Q: A tyrosine stands on a helix of the target, an AcrR family DNA-binding transcriptional regulator, facing a minibinder.

The target is: MTEPMTEAATEAATEAATRRYSGRDAGERSAARRERLLEAALDLFGTEGYQATPIDRLCSAAKVSTRHFYHEFTNKEAVLIALHSQITEDALTATATALAEAPPTPIEARLVAALSAYLRTIISDPRRVRVSFVEVVGASPKVEQARLEYREAIIATVTHEGEAAVARGEIPPRDFRFAGLALIGALNSVVYDWSLHQRTSAEELEAALLTLANTLLTS

The starting binder is: MAEPLSPIRELIEIFEAILDDFREEANGEGDGATRERLERLYRAFDADFKYLREFLEREERRERER

Here is the predicted structure of the unmutated complex.
């Protein structure tokens, strides 16, 4: 009785400790796998393209089994959405920081700060450009819905800044939602065209987009 | 003011070229999956194009009414 109970108690304690350790390790391994999958996706989607990259190619590059892939993501579409979200949230955070540090007036200076921060966060890495401006476009209805949600965040910023500038008497009132939608369309098409042809530097691209933005928002 | 709207008119020409390329490529494409992708690309850019064209039309109307 003593020997079997002692062994059973020892095994139970060991199993409990192993489960607790395995739970923490499993969470850490899950986060690491997710991070490796997103890094592999940036590289492959950003160089070879989303449609051309099968899941087993992502898994191989990330050193993650196909079984573990499905623990982290439902499908390849979910990976693209997560990657797009990561890039866009980095750009929006950079924009918010730039606006907080910029002079409170005039609107033109604030536009430069915001747009430059947004663009540079993405265009400094050609892989980010391809993902955010090429590969997500037309990828699927669910990817398009995710893009539309980030579009609303950008429009909110444009509207807030524009209405504040109107209140300061810097520009006349206008439909800032509509101007923001036009700006997003211009951004999408110009960067798409630039990414295919690469005829100008990133600096020249940024300057052209700033000119367009100023025309759309302050003219 | 023709000068302030010139960048927008140039951008519309880029949009039209992109849409024409997608349409032409889709018409010549026999692969269903590739055609579907091109059609989705076309619709996404066409939606953006409508906003920009409407913006230009509103600004041109405003200039004429001055």
């Amino acid at each position: 009785m003593t020997e079997p109970m002692t062994e059973a108690a020892t095994e139970a304690a060991t199993e409990a400790a192993t489960r607790r350790y395995s739970g923490r390790d499993a969470g850490e391994r899950s986060a690491a796998r997710r991070e490796r999958l997103l890094e592999a996706a940036l590289d492959l989607f950003g160089t070879e393209g989303y449609q051309a990259t099968p899941i087993d190619r992502l898994c191989s590059a990330a050193k993650v089994s196909t079984r573990h892939f499905y623990h982290e993501f439902t499908n390849k579409e979910a990976v693209l959405i997560a990657l797009h979200s990561q890039i866009t949230e980095d750009a929006l955070t950079a924009t918010a920081t730039a606006l907080a540090e910029a002079p409170p007036t005039p609107i033109e200076a604030r536009l430069v700060a915001a747009l430059s921060a947004y663009l540079r966060t993405i265009i400094s890495d050609p892989r980010r450009v391809r993902v955010s401006f090429v590969e997500v476009v037309g990828a699927s209805p669910k990817v398009e819905q995710a893009r539309l949600e980030y579009r609303e965040a950008i429009i909110a910023t444009v509207t807030h800044e524009g209405e504040a500038a109107v209140a300061r008497g810097e520009i006349p009132p206008r439909d800032f939602r509509f101007a923001g939608l036009a700006l997003i369309g211009a951004l999408n098409s110009v960067v798409y065209d630039w990414s295919l042809h690469q005829r100008t530097s990133a600096e020249e691209l940024e300057a052209a987009l700033l000119t367009l933005a100023n025309t759309l928002l302050t003219s | 003011m023709a000068e302030p709207l010139s960048p927008i008119r140039e951008l519309i020409e880029i949009f039209e070229a992109i849409l024409d390329d997608f349409r032409e490529e889709a018409n010549g494409e026999g692969d269903g999956a590739t055609r579907e992708r091109l059609e989705r690309l076309y619709r996404a850019f066409d939606a953006d194009f409508k906003y920009l064209r409407e913006f230009l039309e509103r600004e041109e109307r405003r200039e004429r009414e001055r």

How do they meet?

A: That tyrosine, target Tyr192, belongs to a mostly helical site that helices 1 and 2 of the binder lie against. Every structure and outcome here comes from prediction, not from measurement. Each step alters the template, meaning the best design so far.

Q: What do L41M and F45Q, both in helix 2, do together?

A: Predicted affinity is about unchanged, so the template stays. Met41 touches target Val137 as leucine does. Gln45 trades the phenyl ring's contacts with target Val137, Ser189 and Tyr192 for a hydrogen bond to Ser189.

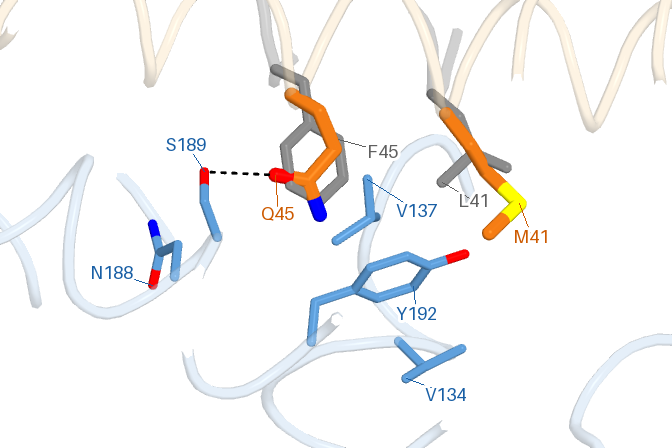
F45Q and L41M near target Val137, Ser189 and Tyr192, with old side chains gray, new ones orange and target residues blue. Dashes in these pictures mark polar contacts in a single prediction; the description keeps to bonds found in a majority of the models.

Q: And R58D, further along that helix?

A: It ranks lower. Arg58 forms a salt bridge with target Asp175 and rests on Phe178, whereas Asp58 cannot be placed reliably. Repulsion between the two aspartates is a plausible cause.

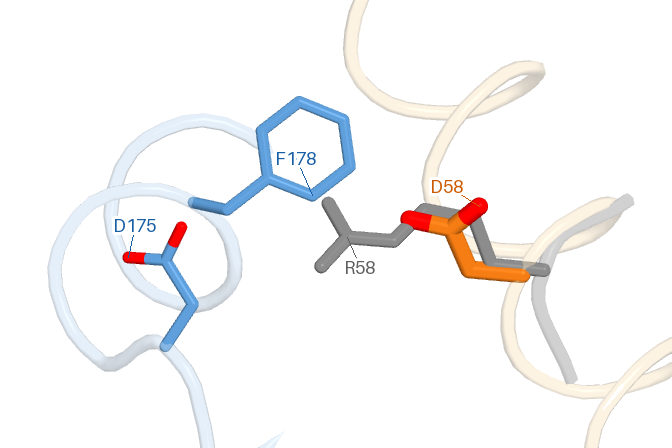
R58D beside target Asp175 and Phe178.

Q: What about L41M alone?

A: Predicted affinity increases, and this becomes the template. Both side chains meet target Val137, so the contacts don't explain the gain. It does suggest that F45Q cancels a benefit in the first step.

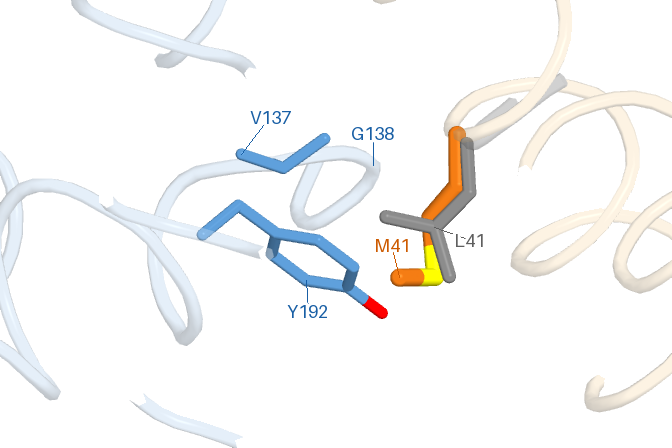
L41M with target Val137, Gly138 and Tyr192.

Q: How does R40K in helix 2 fare?

A: It is predicted to bind far more weakly. Lysine keeps the charge and still touches target Gly138, but loses arginine's hydrogen bond to that loop residue's backbone. Binder Arg37 also leaves target Gln51. Positive charge alone seems insufficient.

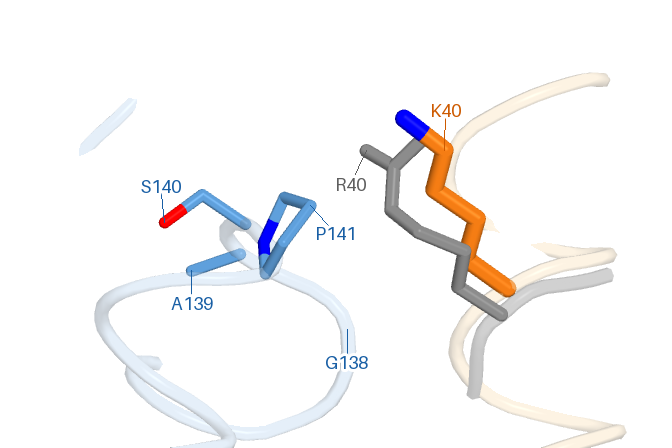
R40K at the target loop from Gly138 to Pro141.

Q: What happens with F22Q in helix 1?

A: Predicted affinity decreases sharply. Phe22 lies against target Tyr192, while Gln22 hydrogen-bonds to it, and binder Ile8 shifts from target Leu216 to Leu212. The new bond probably fails to repay the loss of a nonpolar side chain.

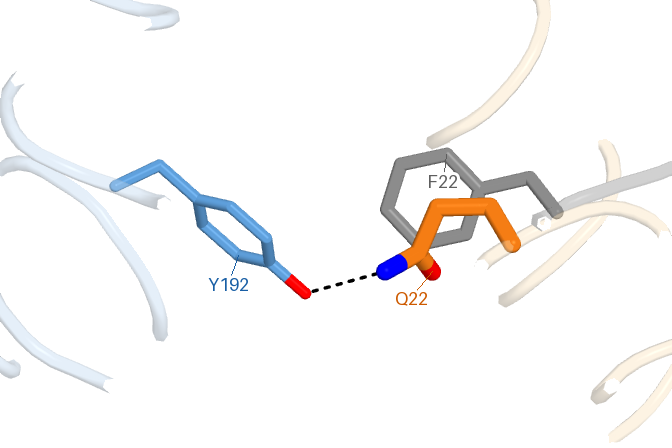
F22Q next to target Tyr192.

Q: And R40F?

A: This ranks lower. The ring spreads over target Gly138, Ser140, Pro141 and Glu144, but cannot hydrogen-bond to the Gly138 backbone. Both substitutions at binder position 40 lose that bond, which suggests it matters more than broad contact.

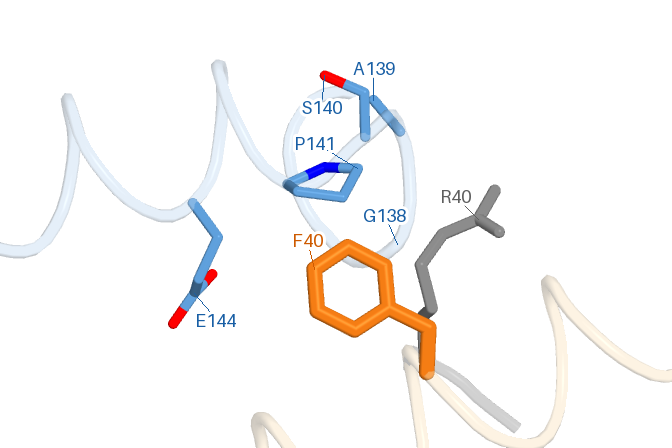
R40F among target Gly138, Ser140, Pro141 and Glu144.

Q: What comes of pairing F22L with R37H?

A: The pair is predicted to bind far more tightly, and both join Met41 in the template. Leu22 only grazes target Tyr192. In helix 2, His37 exchanges arginine's contact with target Gln51 for packing and a backbone hydrogen bond at Gly138. Binder Ile14 gains target Ser189, while binder Leu52 loses target Ala186. A further hold on the loop may help, but neither substitution is tested alone.

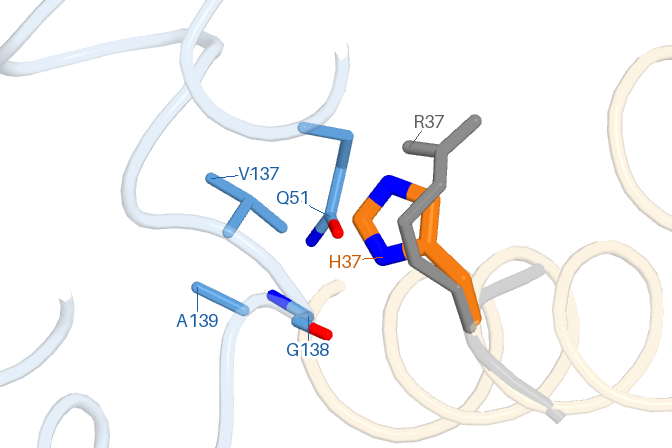
R37H with target Gln51, Val137, Gly138 and Ala139.

Q: What does F45H do?

A: Predicted affinity decreases. In this template Phe45 touches target Val137, Asn188, Ser189 and Tyr192, and histidine keeps only Tyr192. The smaller, more polar ring presumably fills the space less well.

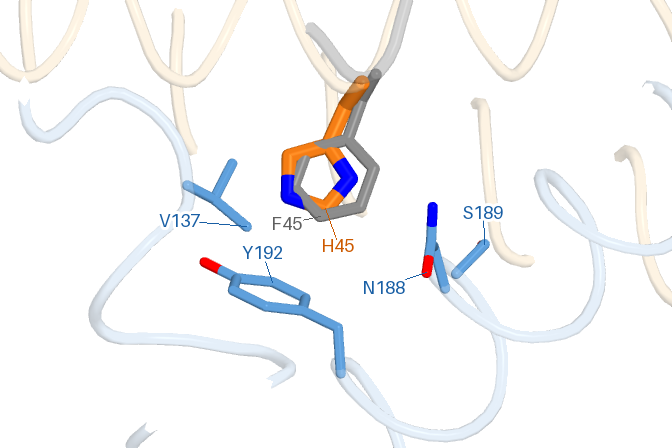
F45H facing target Val137, Asn188, Ser189 and Tyr192.

Q: And F45V?

A: It ranks far lower. Valine is nonpolar like phenylalanine, yet makes no lasting contact with the target. The position apparently needs reach as well as hydrophobicity.

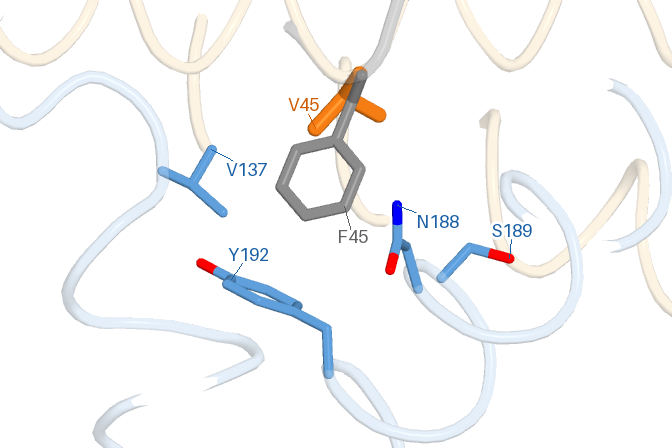
F45V with target Val137, Asn188, Ser189 and Tyr192.

Q: How about F15Y with L22P, both in helix 1?

A: Predicted affinity decreases greatly. Phe15 sits on target Gly185 and Ser189, and Leu22 brushes Tyr192, but neither replacement has a trustworthy modelled position. Proline may disrupt the helix, and the added hydroxyl may crowd a close fit; this step cannot separate the two.

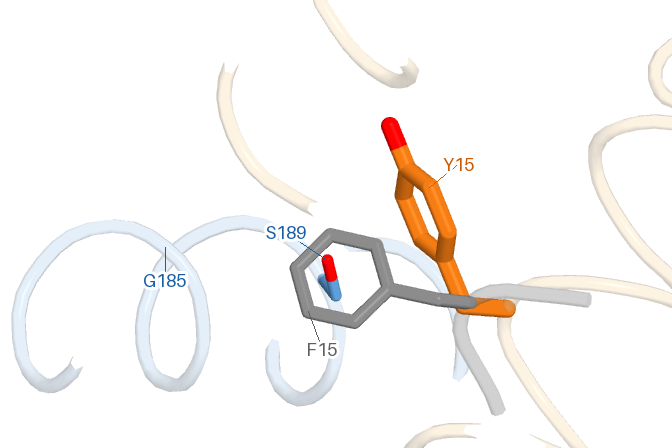
F15Y over target Gly185 and Ser189.

Q: What follows from A44V in helix 2?

A: The design ranks higher, so Val44 is carried forward. Alanine scarcely reaches target Val137, Glu144 and Arg147, while valine settles against Val137, probably filling a small gap. Binder Glu59 also gains a salt bridge with target Arg174.

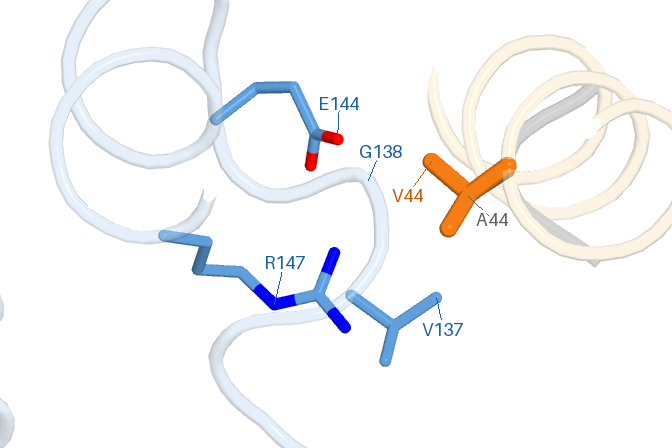
A44V near target Val137, Glu144 and Arg147.

Q: And R58H?

A: The ranking hardly moves, and the template keeps arginine. His58 loses the salt bridge to target Asp175 but stays on Phe178. Set beside R58D, this suggests the bridge is dispensable if the packing survives and no negative charge is added.

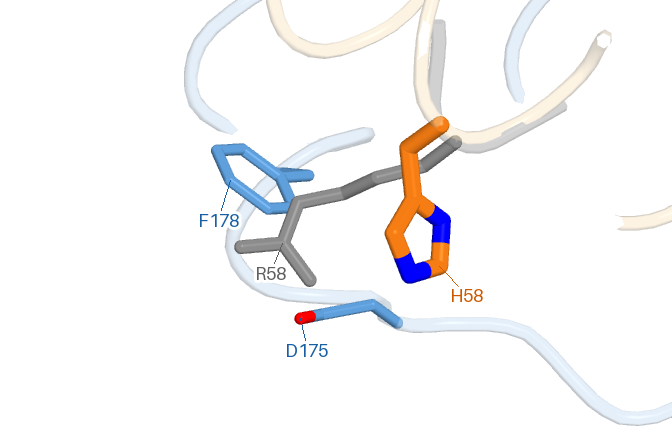
R58H beside target Asp175 and Phe178.

Q: What if V44A is combined with Y51H in the same helix?

A: Predicted affinity stays about level, and neither is adopted. Ala44 largely gives up target Val137, His51 touches target Leu181 as tyrosine does, and binder Phe45 picks up target Asn188. Histidine might offset the loss of valine, but it is not tested separately.

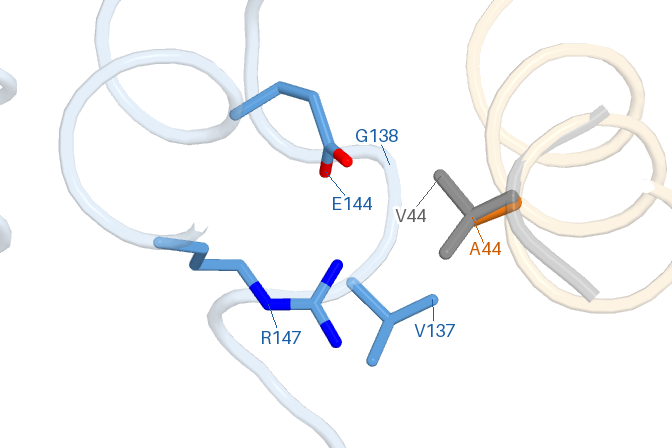
V44A near target Val137, Glu144 and Arg147.

Q: How do F45H and D48S, a helical turn apart, fare?

A: That design is predicted to bind more weakly. His45 hydrogen-bonds to target Ser189 and keeps Tyr192, but loses Val137. Ser48 remains on target Gly185 without aspartate's hydrogen bond to Asn188, and several helix 1 contacts shift or vanish. Since F45H alone ranks lower on an earlier template, serine's share is unclear.

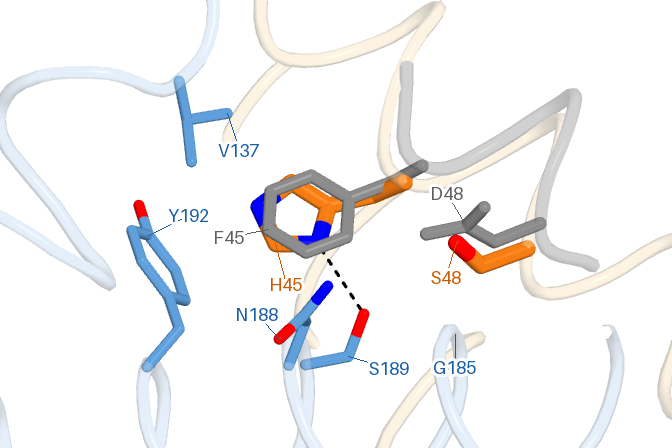
F45H and D48S with target Val137, Gly185, Asn188, Ser189 and Tyr192.

Q: What about F45E?

A: There is a large decrease in predicted affinity. Glu45 replaces the ring's packing with a hydrogen bond to target Ser189. Binder His37 gains hydrogen bonds, but binder Asp48 loses its bond, and Arg58 and Glu59 their salt bridges. Partly burying a charge near Asp48 is likely costly.

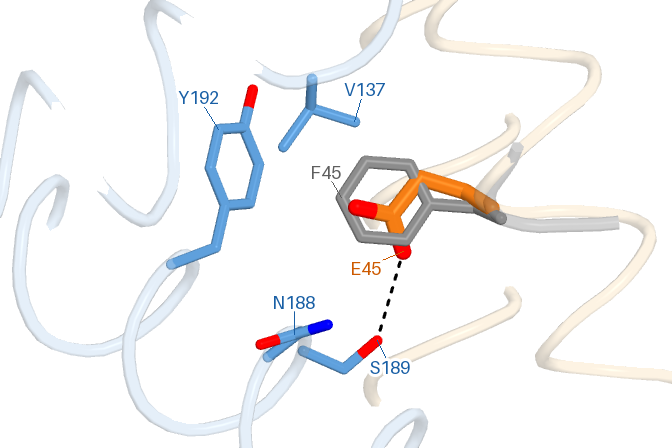
F45E facing target Val137, Asn188, Ser189 and Tyr192.

Q: And D48Q?

A: It ranks lower. Gln48 touches target Gly185 and Asn188 but lacks the hydrogen bond to Asn188, and binder Glu59 loses its salt bridge. The shorter aspartate seems better placed to make that bond.

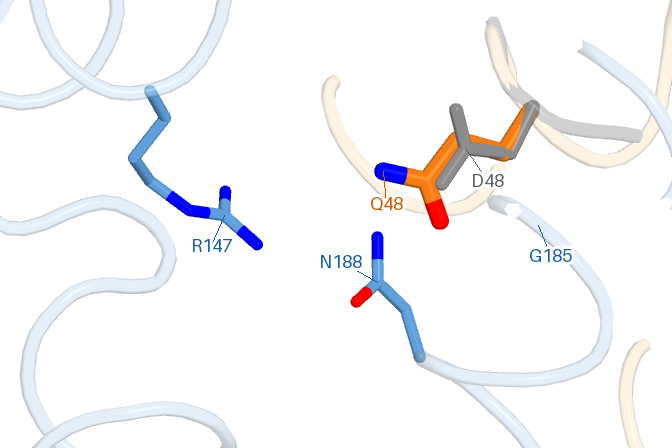
D48Q among target Arg147, Gly185 and Asn188.

Q: What do I8Y and L11M do, early in helix 1?

A: Together they are predicted to make binding much weaker. Tyr8 adds target Leu212 to isoleucine's Thr215 and Leu216, while Met11 keeps Leu212 and swaps Ala186 for Val190. In helix 2, Phe55 loses target Ala179 and Ala182, and Arg58 its salt bridge. Extra bulk may lever that helix away, though neither substitution can be singled out.

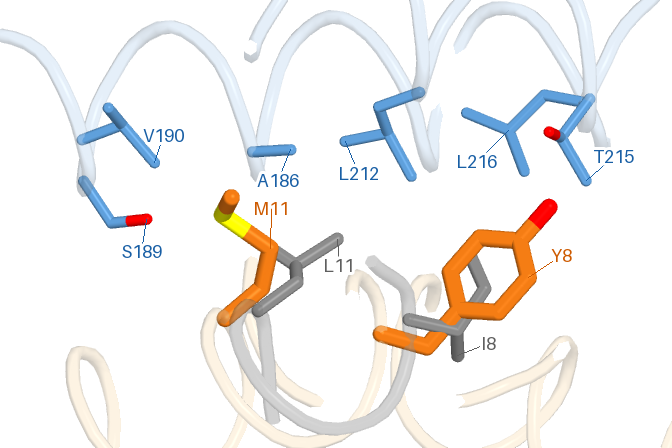
I8Y and L11M with target Ala186, Val190, Leu212, Thr215 and Leu216.

Q: Which design ranks highest overall?

A: The one carrying F22L, R37H, L41M and A44V. It ranks far above the start, and its interface is predicted with confidence.

Its sequence is: MAEPLSPIRELIEIFEAILDDLREEANGEGDGATREHLERMYRVFDADFKYLREFLEREERRERER

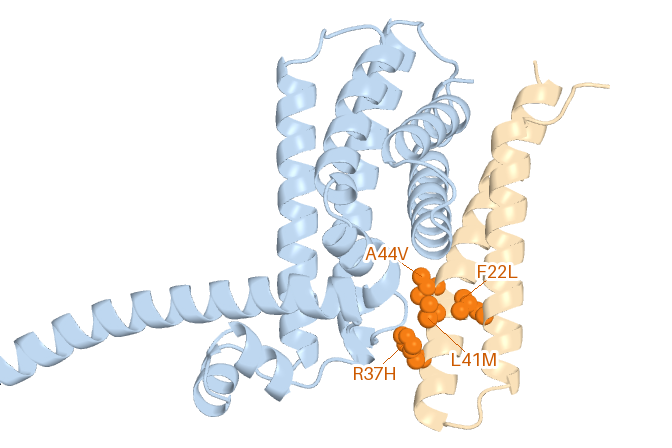
The final complex, with the target pale blue, the binder pale orange and side chains that differ from the start as orange spheres.

Q: So what does this target want from a binder?

A: The predictions favor a large nonpolar ring at binder position 45, spanning target Val137, Ser189 and Tyr192, with Met41 and Val44 also covering Val137. Around that core they favor well-placed hydrogen bonds: binder Arg40 to the target Gly138 backbone, and binder Asp48 to target Asn188. Binder His37 bonds to Gly138 too, though its benefit is seen only together with Leu22.

Hydrophobic Ile8, Leu11, Phe15 and Phe55 on the binder cover the target's helices, and binder position 58 accepts arginine or histidine against target Phe178. The predictions disfavor acids at binder positions 45 and 58, small or polar residues at 45, glutamine at 22, and replacements that drop the hydrogen bonds at 40 or 48. On paired evidence only, they also discourage Tyr8 with Met11, and Tyr15 with Pro22.